Side-chain replacements in a nanobody against a DUF2442 protein

The target was a DUF2442 domain-containing protein from Mucilaginibacter: MESETPSFRFALEYAGESVNCEVVMKSACYDILFDDRWMASIEHTDDFTWIQASGVILPESIIDEIGLRVESEYK

The starting nanobody, numbered sequentially along its chain, was: QVQLQESGGGLVQAGGSLRLSCKASGIAFSSAMTTWYRQAPGKERELVALIFPNGFPGTVDSVKGRFTISRDNVQNTVYLEMNNLKPEDTAVYYCNARDPATKRDYWGQGTQVTVSS

Predicted starting complex, target first:
Amino acid sequence: MESETPSFRFALEYAGESVNCEVVMKSACYDILFDDRWMASIEHTDDFTWIQASGVILPESIIDEIGLRVESEYK
Amino acid sequence: QVQLQESGGGLVQAGGSLRLSCKASGIAFSSAMTTWYRQAPGKERELVALIFPNGFPGTVDSVKGRFTISRDNVQNTVYLEMNNLKPEDTAVYYCNARDPATKRDYWGQGTQVTVSS
């Protein structure tokens, strides 16, 4: 259990559902949870874009939305 | 009393197909997020596919185009159709349902899938 790992939560509209999105910062990626269920990991690229590293295939627009929120939260 | 029971596993040759079923009592799949996980010996359990209460499905990249998750609300059963099976798909497959009101997870006992070359 990584109780000291930075994380934040926000509401996200996905697939016609409002989900509680939690983003957990890891050493090389961000883990994404919808309603406390791990969905995916995303990574920030050198070109200021976000890509999905693993997990359930998410739409690019959702990955971008989460990535923008990460940038806002962790300037 | 929520209970989930997986079935449909077995031994199949590479390139073959299986359909797994997860039948529930005490929870309606039409109101729960349902997820299939798998765990191979010596490996961590991994997400394979999920279906939201409104019926929207998702899969991981490694099974895209080969596995399909679906639901039958009359039978209160979720299915995982697995096609073009590969030896790396060998694992115990687990069904999970999450109650949206309580956020509790319920697990089945698992069903073994073995894909021989």

All structures and binding outcomes described here were computed predictions, not measurements.

The binder carrying Phe52→Leu, Pro53→Ser, Asn54→Ala and Lys103→Gly was predicted to underperform the starting design. In the binder's CDR2 loop, Phe52 had rested against target Tyr14, Phe34 and Met39, while Asn54 hydrogen-bonded to the backbone of target Ala15. The variant had no reliable modelled position, and no single replacement could be blamed.

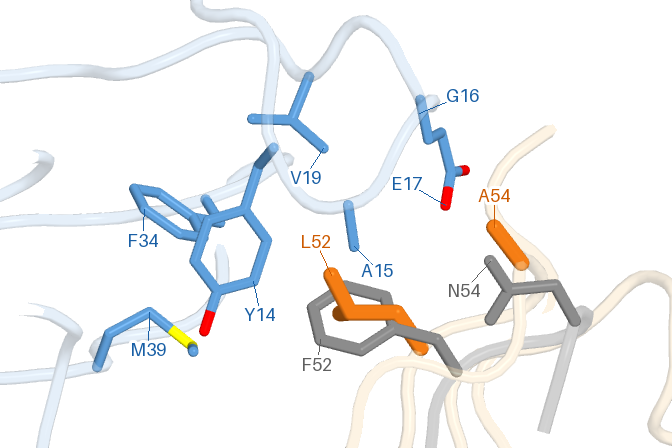
Phe52→Leu and Asn54→Ala near target Tyr14, Ala15 and Phe34, with old side chains gray, new ones orange and target residues blue. The close-ups each come from a single predicted structure, whose polar contacts are dashed; the discussion ignores those that don't recur across predictions.

The predicted interaction between the target and the Phe52→His, Ala101→Ser variant suffered relative to the start. Binder Ala101 had made no steady contact. A more polar ring may have suited target Phe34 and Met39 poorly in this setting, but no dependable complex emerged to check that.

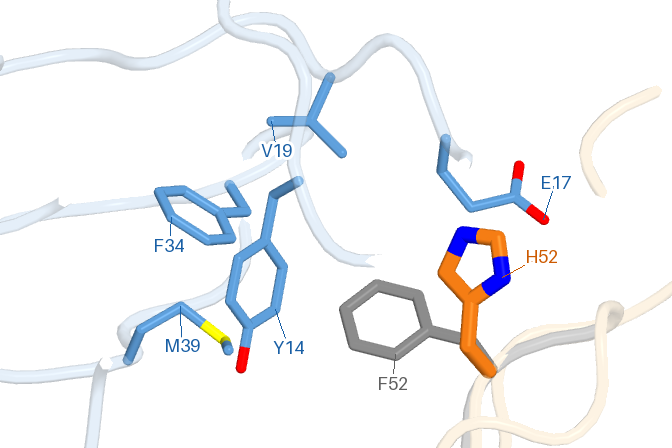
Phe52→His overlaid on the earlier pose, near target Tyr14, Phe34 and Met39.

In the Met33→Trp, Phe56→Val, Gly58→Ser, Arg98→Tyr variant, predicted recognition improved, making it the current lead. In CDR1, Met33 had touched only target Arg37, whereas the broad tryptophan also reached Val19, Phe34, Asp35 and Met39. In CDR3, Tyr98 removed a positive charge beside target Arg37 and hydrogen-bonded to Asp35. Binder Ser58 bonded to the backbone of target Ile57, while the smaller Val56 still touched target Ala15. Wider packing and less repulsion plausibly both helped.

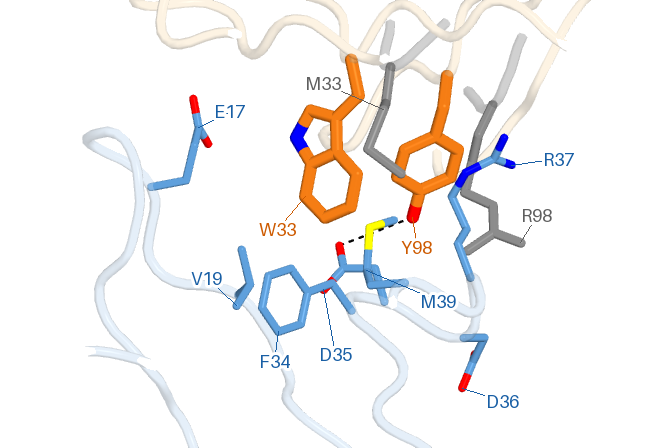
Met33→Trp and Arg98→Tyr near target Phe34, Asp35 and Arg37.

When Trp33→Ala, Leu50→Met, Thr59→Met and Asp105→Tyr were introduced, predicted binding weakened sharply, leaving no convincing pose. Alanine removed the broad ring, and tyrosine could not keep binder Asp105's salt bridge to target Arg37. Binder Leu50's fit against target Met39 and Val56 may also have been disturbed.

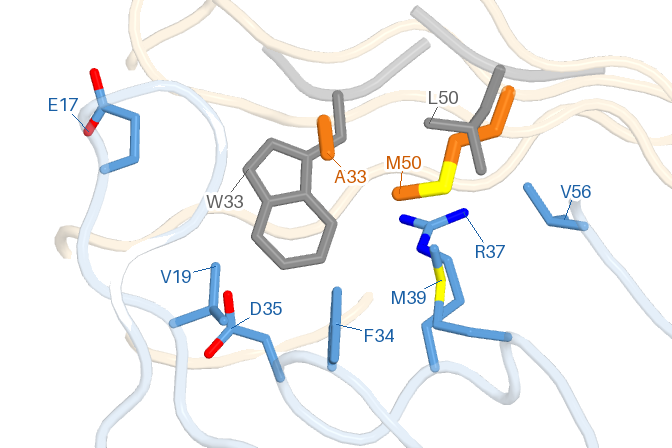
Trp33→Ala and Leu50→Met near target Phe34, Met39 and Val56.

The binder carrying Tyr98→Gly and Asp105→Asn was predicted to fall far short of the current lead. Both original residues had engaged target Arg37, one by packing and one by charge. Losing the ring and the acid together probably left that arginine poorly held.

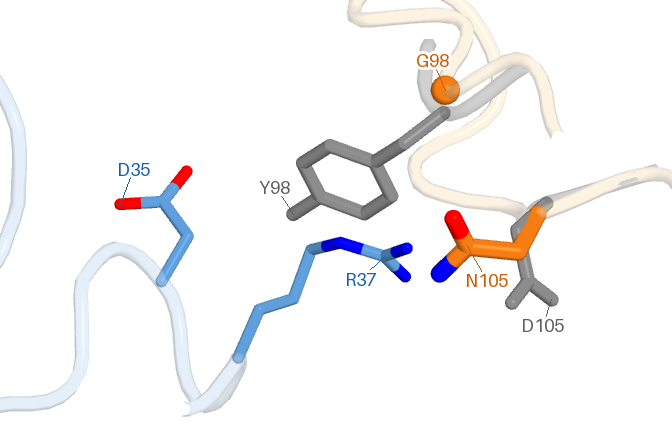
Tyr98→Gly and Asp105→Asn overlaid on the earlier pose, near target Asp35 and Arg37.

The modelled interaction with the Thr35→Ser, Asn54→Asp variant suffered greatly. Binder Thr35 had no stable contact in the current lead, but Asn54 bonded to the backbone of target Ala15. Aspartate lacks the amide's hydrogen-bond donor and would bring negative charge near target Glu17, either of which might have hurt.

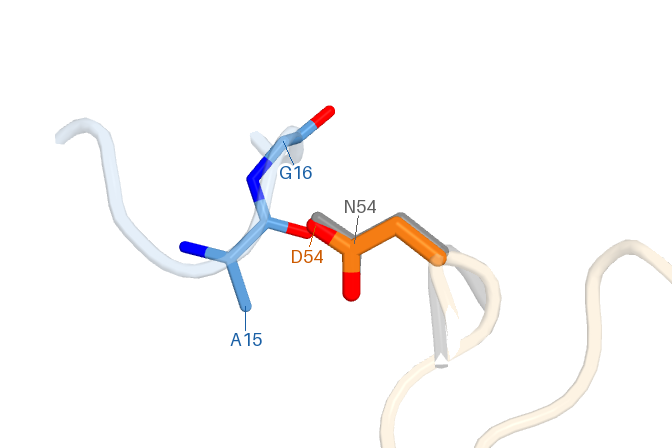
Asn54→Asp overlaid on the earlier pose, near target Ala15 and Gly16.

In the Trp33→Leu variant, predicted recognition was far poorer than in the current lead. This lone replacement showed that a hydrophobic side chain was not enough. Leucine was probably too small to span target Val19, Phe34, Asp35, Arg37 and Met39 as the flat indole ring had.

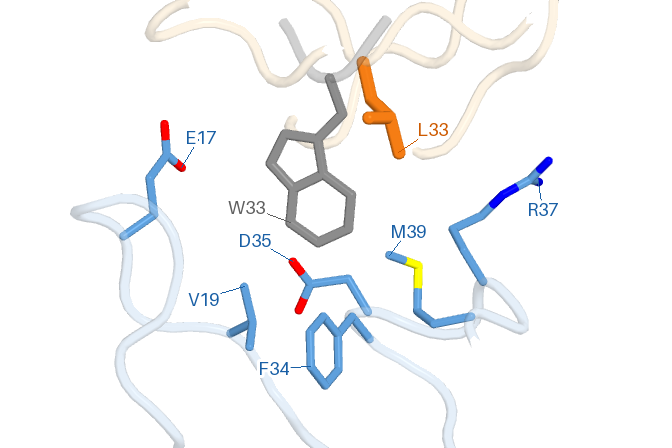
Trp33→Leu near target Val19, Phe34, Arg37 and Met39.

When Phe52→His was introduced alone, predicted binding improved greatly, and this variant became the current lead. Histidine kept the contacts with target Tyr14 and Ala15 and added Glu17, a suitable neighbor for a polar ring. Binder Trp33 exchanged target Val19 for Tyr14 and took over the hydrogen bond to target Asp35 from binder Tyr98. The same replacement had fared worse earlier, alongside Ala101→Ser. Perhaps it became useful only once Trp33 covered target Phe34 and Met39.

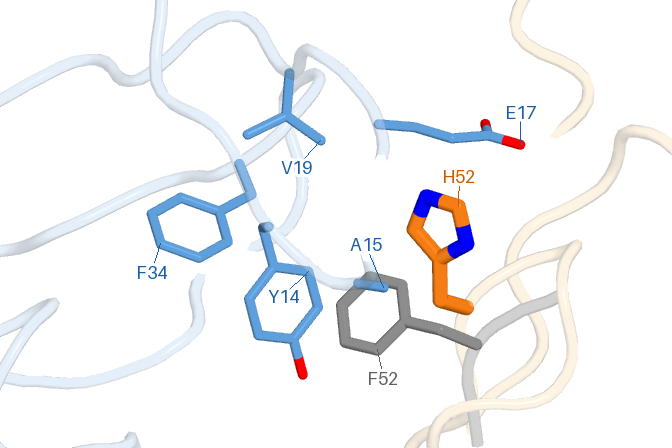
Phe52→His near target Tyr14, Ala15 and Glu17.

The binder carrying Leu50→Met, Val56→Ile, Asn96→His and Tyr98→Thr was predicted to underperform the current lead badly. Tyr98 had been lying against target Arg37 and hydrogen-bonding to Asp36, a reach threonine probably lacked. With four replacements and no settled pose, the cause remained uncertain.

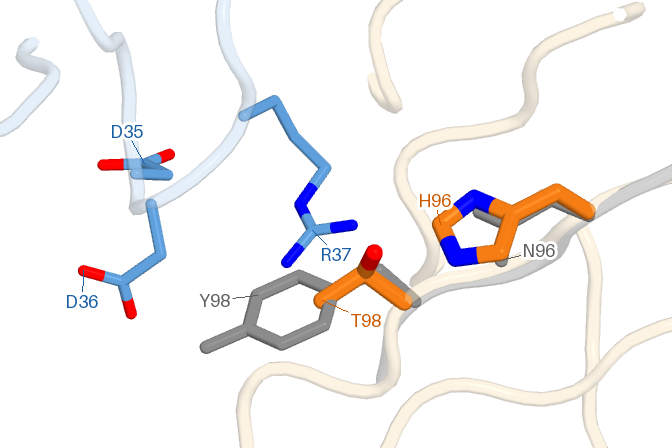
Tyr98→Thr and Asn96→His overlaid on the earlier pose, near target Asp36 and Arg37.

The computed interaction with the Trp33→Met, Asn54→Ser, Ser58→Gly, Tyr98→Arg variant suffered heavily. Three replacements restored starting residues, giving up the indole and serine's bond to target Ile57 while returning positive charge near target Arg37. Binder His52 evidently could not compensate.

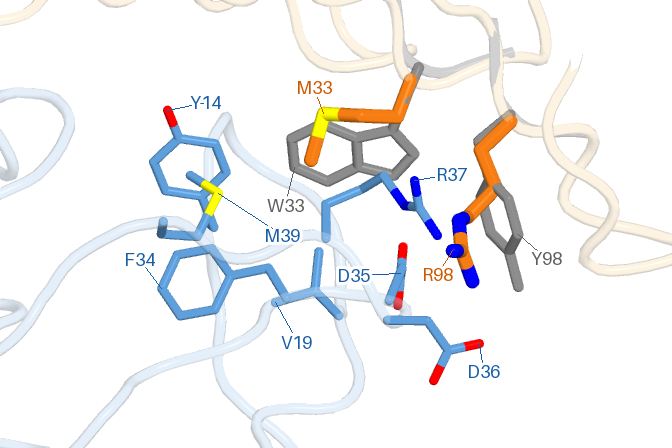
Trp33→Met and Tyr98→Arg overlaid on the earlier pose, near target Asp35, Asp36 and Arg37.

In the Asn54→Ser, Pro100→Lys variant, predicted recognition improved, and both replacements entered the current lead. Serine lost the backbone bond to target Ala15 and only grazed the surface. Lysine formed a salt bridge with target Asp35, where proline had made no lasting contact. That charge pair was the likelier source of the gain, although it was not isolated.

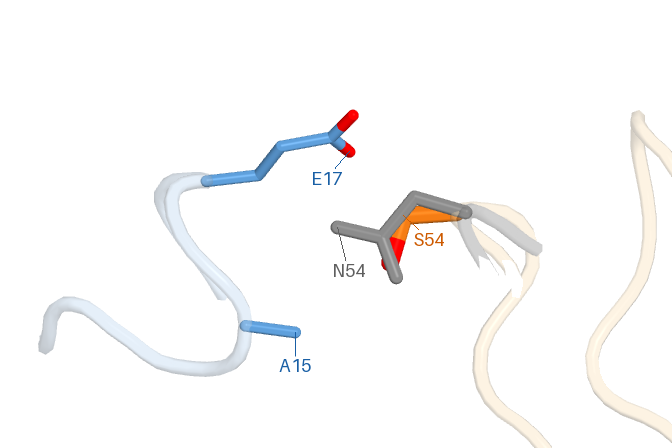
Asn54→Ser near target Ala15 and Glu17.

When Trp33→Leu, His52→Leu, Ser54→Glu and Tyr98→Arg were introduced, predicted binding dropped steeply, and the binder could not be placed reliably. Three contacting rings disappeared at once. The new glutamate and arginine may also have met like charges at target Glu17 and Arg37, respectively.

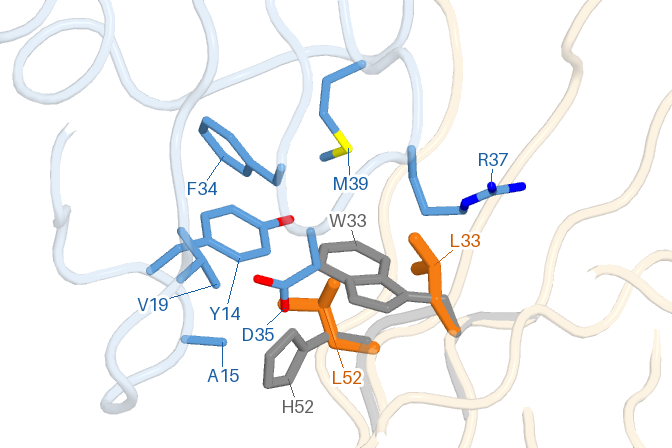
Trp33→Leu and His52→Leu overlaid on the earlier pose, near target Tyr14, Phe34 and Met39.

The binder carrying His52→Lys was predicted to perform far below the current lead. Although target Glu17 lay nearby, an opposite charge was not sufficient. Flexible lysine presumably could not reproduce a compact ring's fit against target Tyr14 and Ala15.

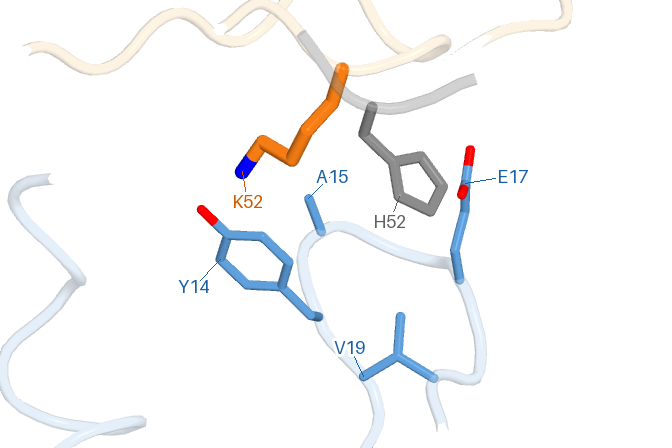
His52→Lys near target Tyr14, Ala15 and Glu17.

The predicted interaction with the Ser54→Gln, Ser58→Glu variant suffered. Gln54 gained a hydrogen bond to target Glu17 and Glu58 one to target Tyr14, but Ser58's bond to the backbone of target Ile57 was lost. That loss, or the cost of partly burying a charge, may have outweighed the additions.

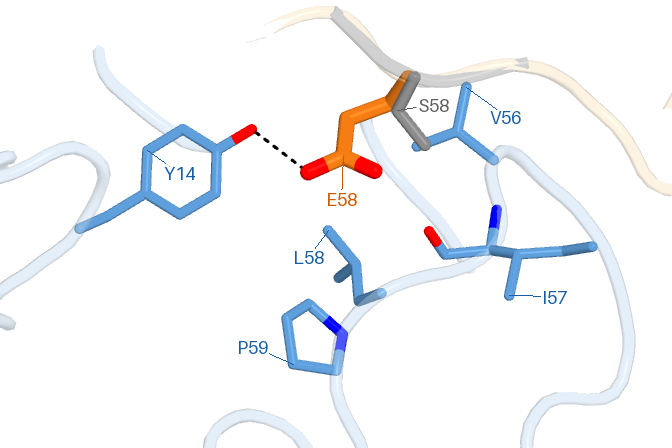
Ser58→Glu near target Tyr14, Val56 and Ile57.

In the Lys100→Arg variant, predicted recognition about equalled that of the current lead, so lysine stayed. Arginine preserved the salt bridge to target Asp35 and added one to Glu17, without evident benefit. Either positive side chain seemed adequate.

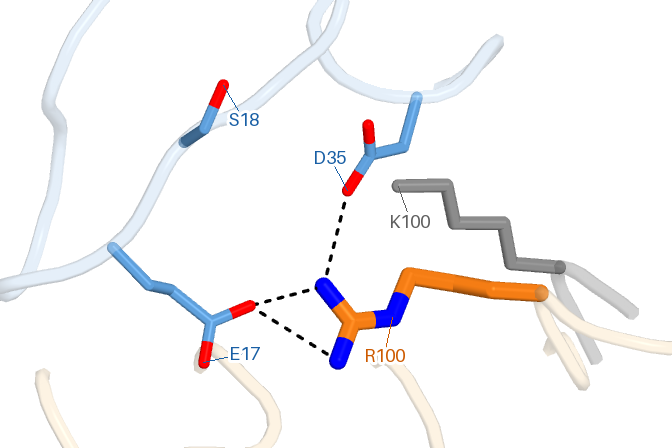
Lys100→Arg near target Glu17 and Asp35.

When Trp33→Leu, Pro53→Ser, Tyr98→Leu and Lys100→Leu were introduced, modelled binding became much weaker. The leucines could supply none of the former polar links to target Asp35 and Asp36. Trp33→Leu had already been very costly alone, so the others' share was unclear.

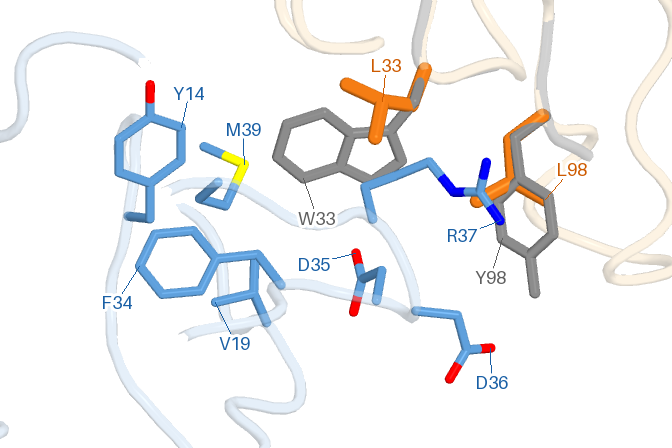
Trp33→Leu and Tyr98→Leu overlaid on the earlier pose, near target Asp35, Asp36 and Arg37.

The binder carrying His52→Phe was predicted to underperform the current lead. Phenylalanine touched the same target residues, Tyr14, Ala15 and Glu17, but binder Trp33 lost its packing against target Tyr14 and Met39 and its hydrogen bond to Asp35. This suggested that histidine helped partly by letting the tryptophan settle better.

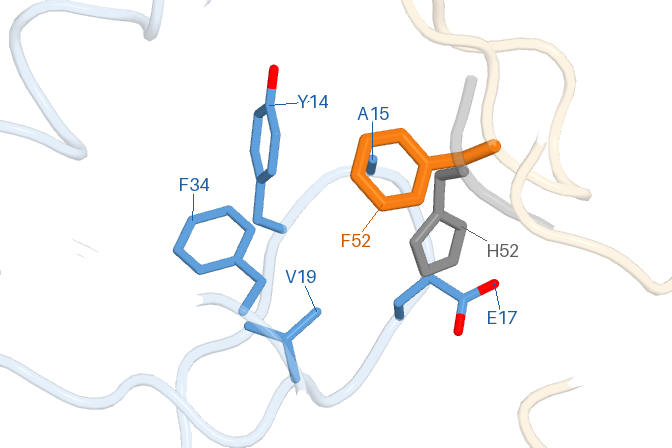
His52→Phe near target Tyr14, Ala15 and Glu17.

The computed interaction with the Trp33→Arg, Ser54→Arg, Val56→Ile, Asn96→Lys variant suffered severely, with no trustworthy pose. Besides removing the indole, these replacements put positive charges at binder positions 33 and 96, both near target Arg37, where repulsion was plausible.

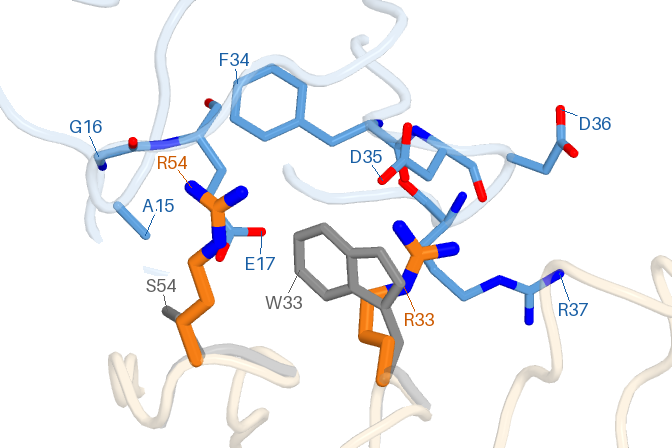
Trp33→Arg and Ser54→Arg overlaid on the earlier pose, near target Glu17, Asp35 and Arg37.

In the Ser58→Leu, Thr59→Tyr, Tyr98→Trp, Asp105→Gly variant, predicted recognition was far poorer than in the current lead. Binder position 59 kept its bond to target Ile57, which used only backbone atoms. However, Ser58's bond to that residue, Tyr98's bond to target Asp36 and Asp105's salt bridge to target Arg37 all vanished. New hydrogen bonds to that arginine from binder Tyr37 and Asn96 apparently did not make up the difference.

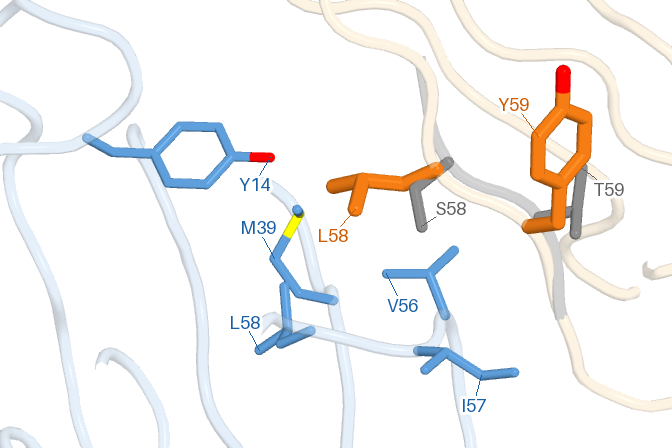
Ser58→Leu and Thr59→Tyr near target Tyr14, Val56 and Ile57.

The best design overall, predicted to bind far better than the start, combined Met33→Trp, Phe52→His, Asn54→Ser, Phe56→Val, Gly58→Ser, Arg98→Tyr and Pro100→Lys: QVQLQESGGGLVQAGGSLRLSCKASGIAFSSAWTTWYRQAPGKERELVALIHPSGVPSTVDSVKGRFTISRDNVQNTVYLEMNNLKPEDTAVYYCNAYDKATKRDYWGQGTQVTVSS

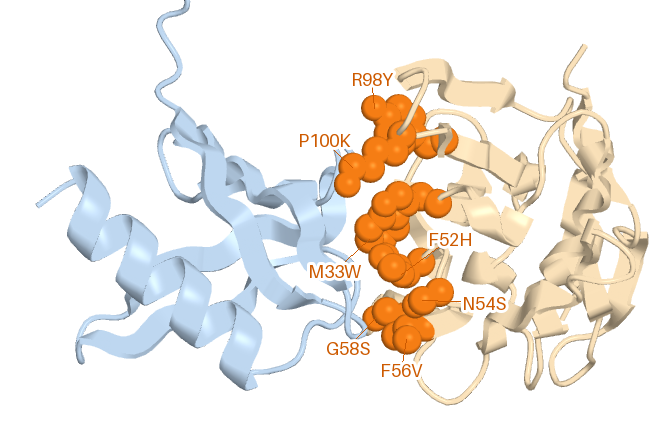
The final complex, with the target pale blue, the binder pale orange and side chains that differ from the start as orange spheres.

Against this target, the predictions favored tryptophan at binder position 33, spanning target Tyr14, Phe34, Asp35, Arg37 and Met39, and, with it in place, histidine at 52. They also favored a CDR3 matched to the target's charges, with Tyr98 against target Asp36 and Arg37, lysine or arginine at 100 facing target Asp35, Lys103 facing target Asp36, and Asp105 facing target Arg37. Binder Ser58 and the backbone of position 59 held target Ile57, while Leu47, Leu50 and Val60 surrounded target Val56.

The evidence was firmest at positions 33 and 52, since most others changed only in groups. The predictions argued against shrinking the rings at 33 and 98, placing lysine at 52, enlarging Ser58, removing the acid at 105, or crowding target Arg37 with positive charge.